A helical tyrosine, lying about a turn from a pair of aspartates, stood out at the binding site of the target, a DUF4251 domain-containing protein from Mucilaginibacter. Every structure and outcome described here was computed, and none was measured.

The target sequence was: MKKLFLTVILFLSTITCFAQSNLVSYDDLSYLLRNNINHADTFFISKGYTLAEKNIKKNTRKYTLAIPGGTYNNVNVRIDGRRLFIEIETNELQQYNLIYNSIADYLNKAGSTADVQTYVVKDLGSIYIMVNDAVPYNPLRRVYDIQIVSDRVVTAYN

The starting design was a helical minibinder of 63 residues: DNMDKLFKKLLSLTERLMSVLDDADRRIKSGDLSGEEAKDVHAEIYKLQGEIMETQEAMLAEQ

Co-folded model of the target and the binder:
Amino acid sequence: MKKLFLTVILFLSTITCFAQSNLVSYDDLSYLLRNNINHADTFFISKGYTLAEKNIKKNTRKYTLAIPGGTYNNVNVRIDGRRLFIEIETNELQQYNLIYNSIADYLNKAGSTADVQTYVVKDLGSIYIMVNDAVPYNPLRRVYDIQIVSDRVVTAYN
Amino acid sequence: DNMDKLFKKLLSLTERLMSVLDDADRRIKSGDLSGEEAKDVHAEIYKLQGEIMETQEAMLAEQ
Repeated sequence: MKKLFLTVILFLSTITCFAQSNLVSYDDLSYLLRNNINHADTFFISKGYTLAEKNIKKNTRKYTLAIPGGTYNNVNVRIDGRRLFIEIETNELQQYNLIYNSIADYLNKAGSTADVQTYVVKDLGSIYIMVNDAVPYNPLRRVYDIQIVSDRVVTAYN
Repeated sequence: DNMDKLFKKLLSLTERLMSVLDDADRRIKSGDLSGEEAKDVHAEIYKLQGEIMETQEAMLAEQ
């Protein structure tokens, strides 16, 4: 019992360390939005992501990461006109917390709905967060869709 | 005793992986990491993650 309990704690600590190391922080977003899309390949590959799709014609790239513990990050990056669009689809609570804790004070209440929280971040752009709670009272089943647009509105809603 | 050796190995591998990731982050943001170097970093991450998983499996087998 005591050794099994310690083993479980060690595995959880290790999983937590991996998750934080591979996650996309506010500083990472700032870097990505200031640079061109070609820098994204080097960035995500060096964080251990796999390039799952690259469409040169549409200027889109998809990066995937399986996170220890059974969660994931799916990152879509594209250029839409002159703006860089980043979408993080994840069921990793720590990924959501990492972004939210950095931007919480920038909530645009007037631009938000019950389903979509909108943040206007002066030096980054607009961030839109959707939380899909398919199974109530089970946060491990939540899917977070975090969309970042350099100083313009997300095209899906405008 | 064997559990203690596996635990020290797990800690060492985890520290190495965190160091690799932190170094890569600094190099990419300062412009010192090429696309080819990023592939080498990715391979090292994959290798370390595999070794960590093997060590964790060995620890479970000791119970």

The binder's first helix ran past target Leu10, Cys17, Phe18 and Ser21 to reach Asp28 and that tyrosine, Tyr31. Its second helix lay across target residues Thr42 to Tyr49, where a helix gave way to a loop.

The first design carried A38I in the binder's second helix, where Ala38 had nestled against target Thr42, Ile45 and Ser46. It ranked far lower than the start, which remained the baseline. No reliable binding pose emerged, probably because a space suited to a methyl group could not admit a branched side chain.

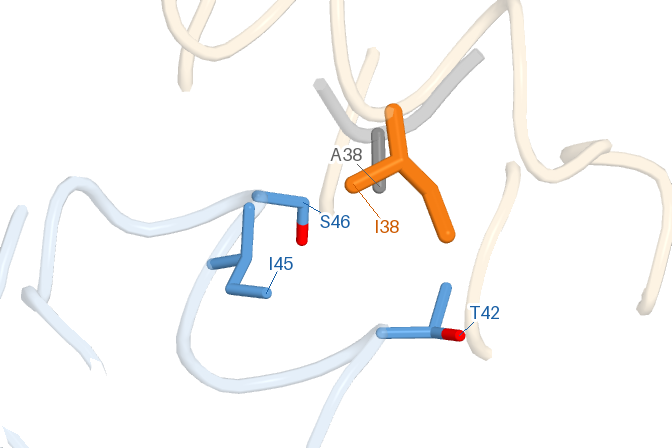
A38I laid onto the earlier pose, with the old side chain gray, the new one orange, and target Thr42, Ile45 and Ser46 blue. The close-ups each come from a single predicted structure, whose polar contacts are dashed; a bond that most other predictions lack is treated as absent in the text.

In the first helix, L21M replaced a leucine that rested on target Ser21. The ranking was essentially unchanged, and the substitution was not kept. Methionine reached target Asn22 as well as Ser21, and binder Ile28 gained contact with target Ser46, but these additions brought no evident benefit.

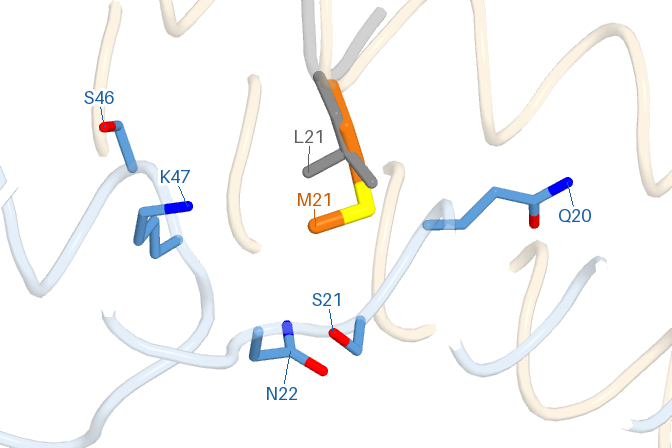
L21M beside target Ser21, Asn22, Ser46 and Lys47.

Further along that helix, I28N altered an isoleucine that lay against target Tyr31, Thr42 and Phe43. This design ranked lower and was set aside. Its placement on the target became uncertain, suggesting that a polar amide was a poor substitute for hydrocarbon beside the aromatic rings.

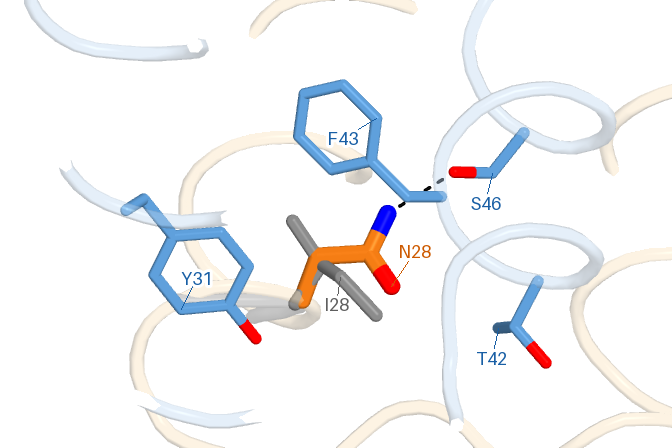
I28N with target Tyr31, Thr42, Phe43 and Ser46.

G35L added a side chain early in the second helix, where glycine had only grazed target Thr42. The design ranked higher and became the baseline. Leu35 lay against target Asp41, and the gain may have come from covering more surface, from leucine's stronger preference for a helix, or from both.

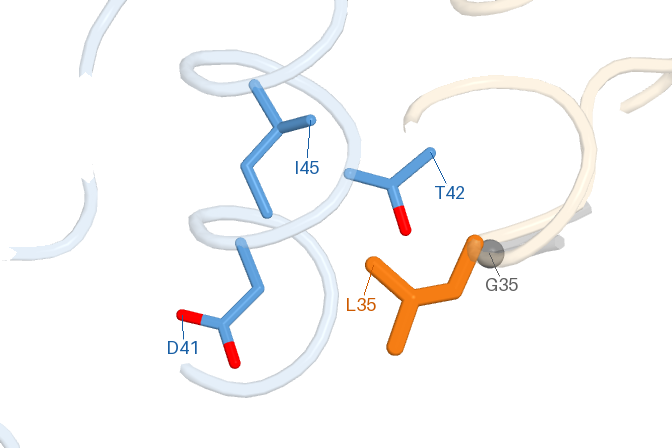
G35L near target Asp41, Thr42 and Ile45.

On this baseline, A38L changed the alanine that faced target Thr42, Ile45 and Ser46. The result ranked far lower, and alanine stayed. The complex could not be modelled with confidence. Leucine branches further from the backbone than isoleucine, so their shared bulk seemed a likelier cause than the position of the branch.

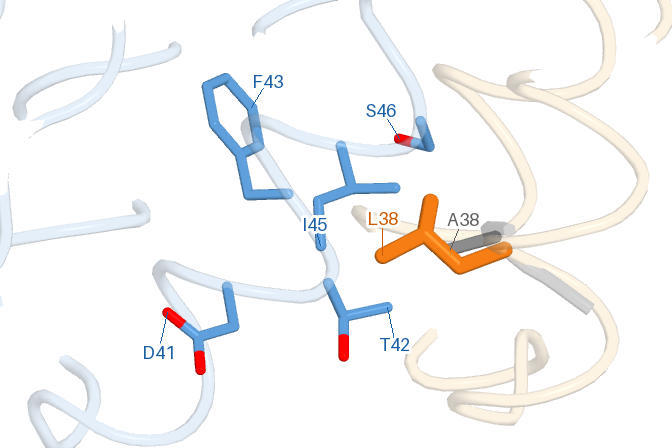
A38L laid onto the earlier pose, among target Asp41, Thr42, Ile45 and Ser46.

Near the end of the second helix, L60V shortened a leucine with no consistent target partner. It ranked level with the baseline and was not retained. Valine merely brushed target Thr7, as might be expected of a peripheral position.

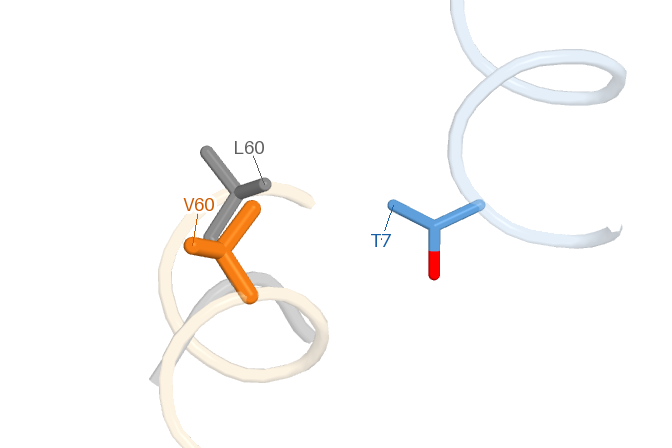
L60V with target Thr7.

T14I replaced the binder's Thr14, a first-helix residue in faint contact with the target's own Thr14. The rank hardly moved, and the baseline stood. Isoleucine settled more fully against that target threonine, but the added nonpolar contact apparently counted for little.

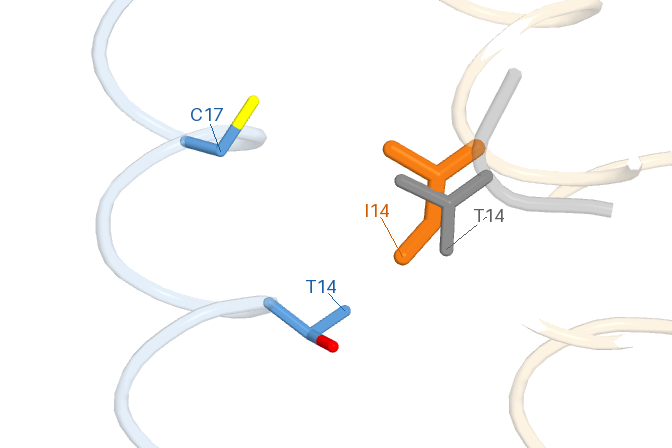
The binder's T14I beside target Thr14 and Cys17.

L35I exchanged the leucine resting on target Asp41 for its isomer. This design ranked lower, so Leu35 remained. Isoleucine touched both Asp41 and Thr42 of the target, and lost contact therefore did not explain the result. Its branch next to the backbone may have suited the helix or the local fit less well.

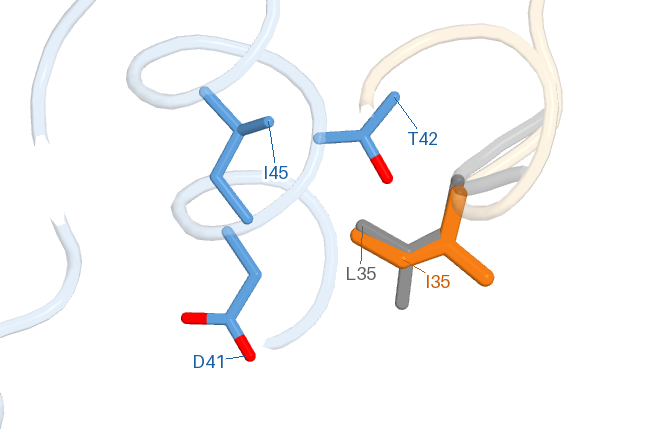
L35I with target Asp41, Thr42 and Ile45.

K29Q removed the charge from a first-helix lysine that formed a salt bridge with target Asp28 and leaned on Tyr31. Ranking far lower, the design was discarded. It had no dependable pose. The shorter, neutral glutamine could not form the ion pair, and may also have left the repulsion between binder Asp25 and target Asp28 uncompensated.

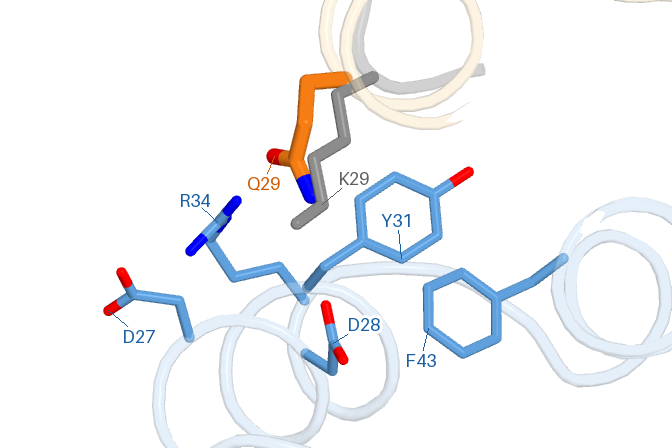
K29Q near target Asp27, Asp28, Tyr31 and Arg34.

Late in the second helix, M59L changed a methionine that just reached target Thr7. The design ranked about the same, and methionine was retained. Leucine made no lasting contact with the target, which suggested that the original light touch was dispensable.

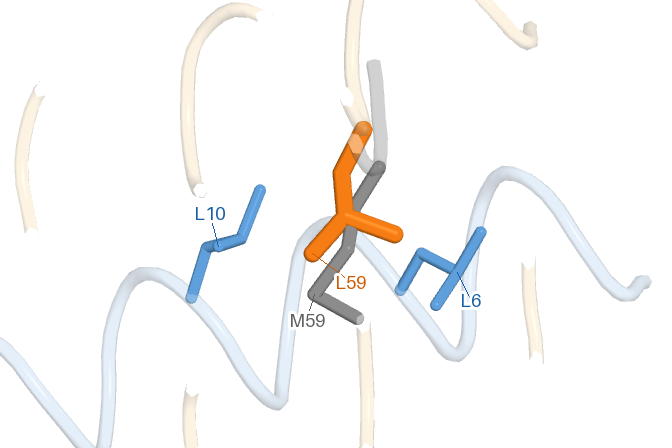
M59L with target Leu6 and Leu10.

A38Y introduced an aromatic ring where the binder's alanine met target Thr42, Ile45 and Ser46. It ranked far lower and was rejected. As with isoleucine and leucine, no convincing complex was predicted. The binder and target helices probably approached too closely here for any of these larger residues.

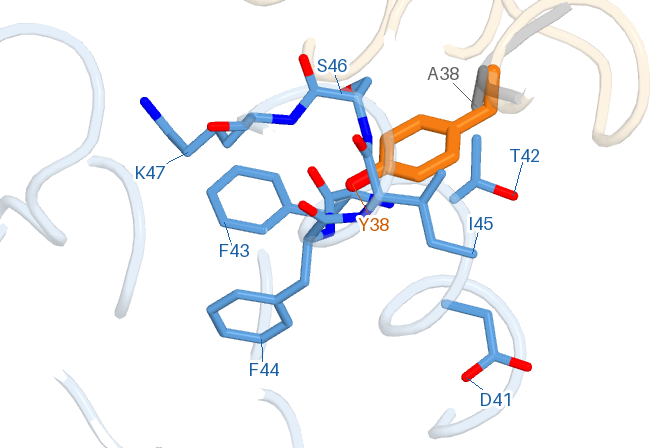
A38Y laid onto the earlier pose, with target residues Asp41 to Lys47.

A turn further along, H42M replaced a histidine that contacted target Ile45 and Gly48 and hydrogen-bonded to the backbone of Gly48 and Tyr49. The design ranked far lower, leaving His42 in place. The binder could no longer be positioned reliably. Methionine offered similar bulk but no side-chain hydrogen-bond donor, so the bonds to the target loop were the likely loss.

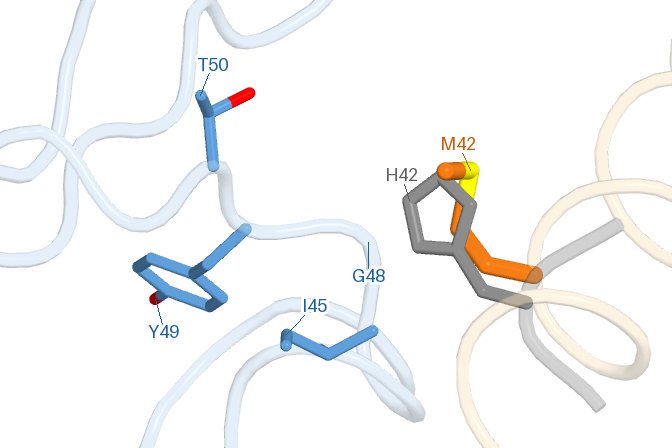
H42M beside target Ile45, Gly48, Tyr49 and Thr50.

L21M was then made on the baseline containing Leu35, in which binder Leu21 touched target Ser21 and Lys47. Here it ranked higher and was carried forward. Met21 contacted target Ser21 and Asn22, while binder Tyr46 took over from binder Ile45 against target Gly48 and hydrogen-bonded to its backbone. The flexible methionine may have allowed the second helix to settle differently. Since the same substitution had been neutral before G35L, its value appeared to depend on the surrounding design.

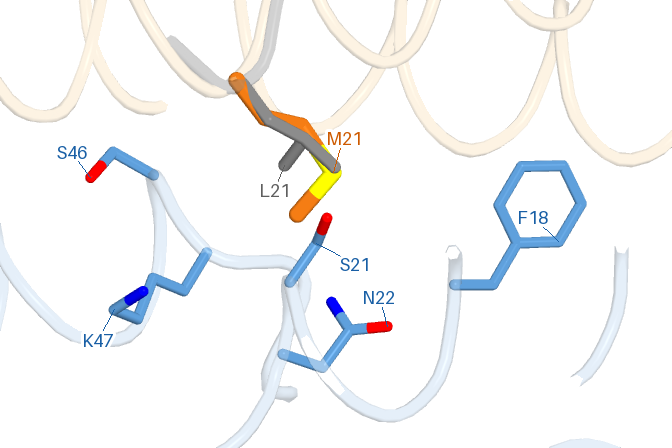
L21M with target Phe18, Ser21, Asn22 and Lys47.

I28V trimmed a carbon from the isoleucine lying against target Tyr31, Thr42 and Phe43. The design ranked higher and became the baseline. Valine kept the aromatic contacts and gave up Thr42. Taken with I28N, this suggested that the position needed a nonpolar residue, and that the smaller one fitted more comfortably.

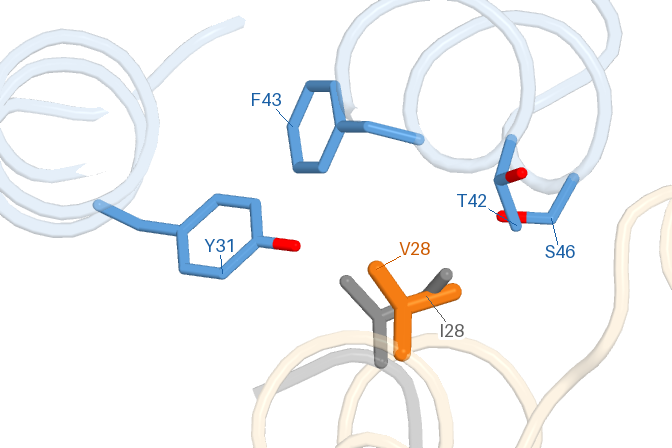
I28V among target Tyr31, Thr42, Phe43 and Ser46.

L11Q put a polar residue in place of a first-helix leucine that had no persistent contact with the target. The ranking held steady, and the baseline was unchanged. Glutamine also stayed clear of the target, presumably explaining the indifference.

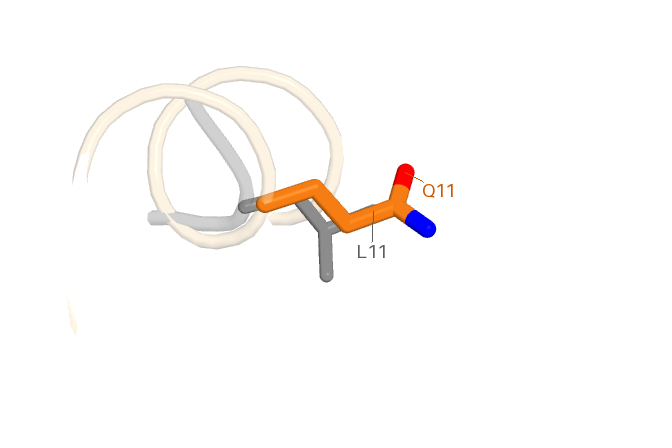
L11Q, with no target residue near enough to be drawn.

At the binder's C terminus, Q63M changed a loop glutamine that lay against target Lys3. It ranked on a par with the baseline and was not adopted. Methionine met target Leu4 instead, an exchange that probably mattered little at a free chain end.

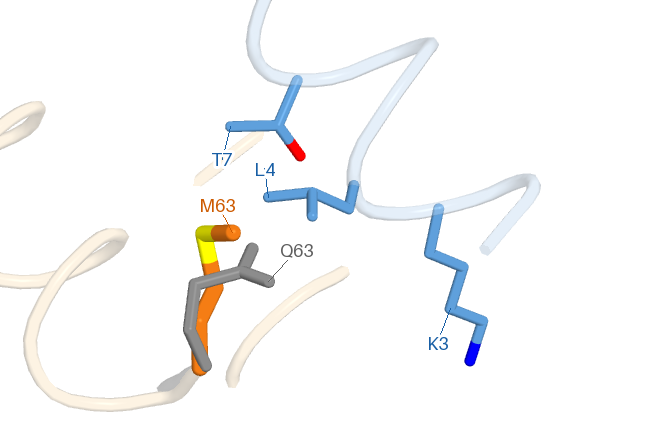
Q63M near target Lys3, Leu4 and Thr7.

Q56F placed a ring on the second helix, where glutamine had been skimming target Thr14. The design ranked about the same and was not kept. Phe56 lay against target Thr7 and Phe11, while binder Thr14, Ile52 and Met53 gained contacts with target Thr14, Phe18 and Phe11, respectively. The contacts did not explain why this broader interface brought no advantage.

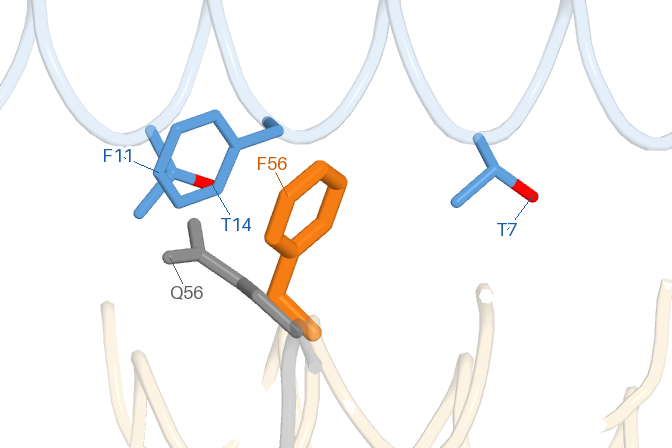
Q56F with target Thr7, Phe11 and Thr14.

The best design overall combined G35L, L21M and I28V. It ranked far higher than the start, and its interface was predicted with confidence.

Its sequence was: DNMDKLFKKLLSLTERLMSVMDDADRRVKSGDLSLEEAKDVHAEIYKLQGEIMETQEAMLAEQ

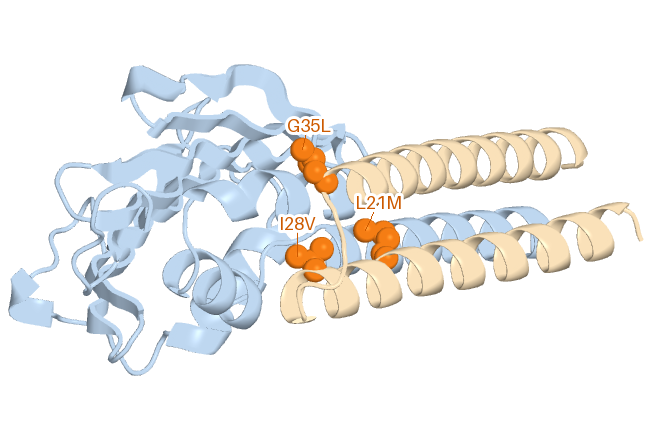
The whole final complex, with the target pale blue, the binder pale orange, and the side chains changed by L21M, I28V and G35L as orange spheres.

The predictions favored a binder closely fitted to target Asp28, Tyr31 and the stretch from Asp41 to Tyr49. Predicted binding depended most on a small alanine at binder position 38, a histidine at 42 able to hydrogen-bond to the target loop's backbone, and a positive lysine at 29 opposite target Asp28. Around these, the preferred residues were a compact, nonpolar valine at 28 against target Tyr31 and Phe43, leucine at 35 against target Asp41 and, with that leucine present, methionine at 21 beside target Ser21 and Asn22.

The rankings argued against bulk at binder position 38, loss of the hydrogen bonding at 42 or the charge at 29, a polar amide at 28, and glycine or isoleucine at 35. The substitutions tried at binder positions 11, 14, 56, 59, 60 and 63 made little difference, even when they added contact with the target's N-terminal helix.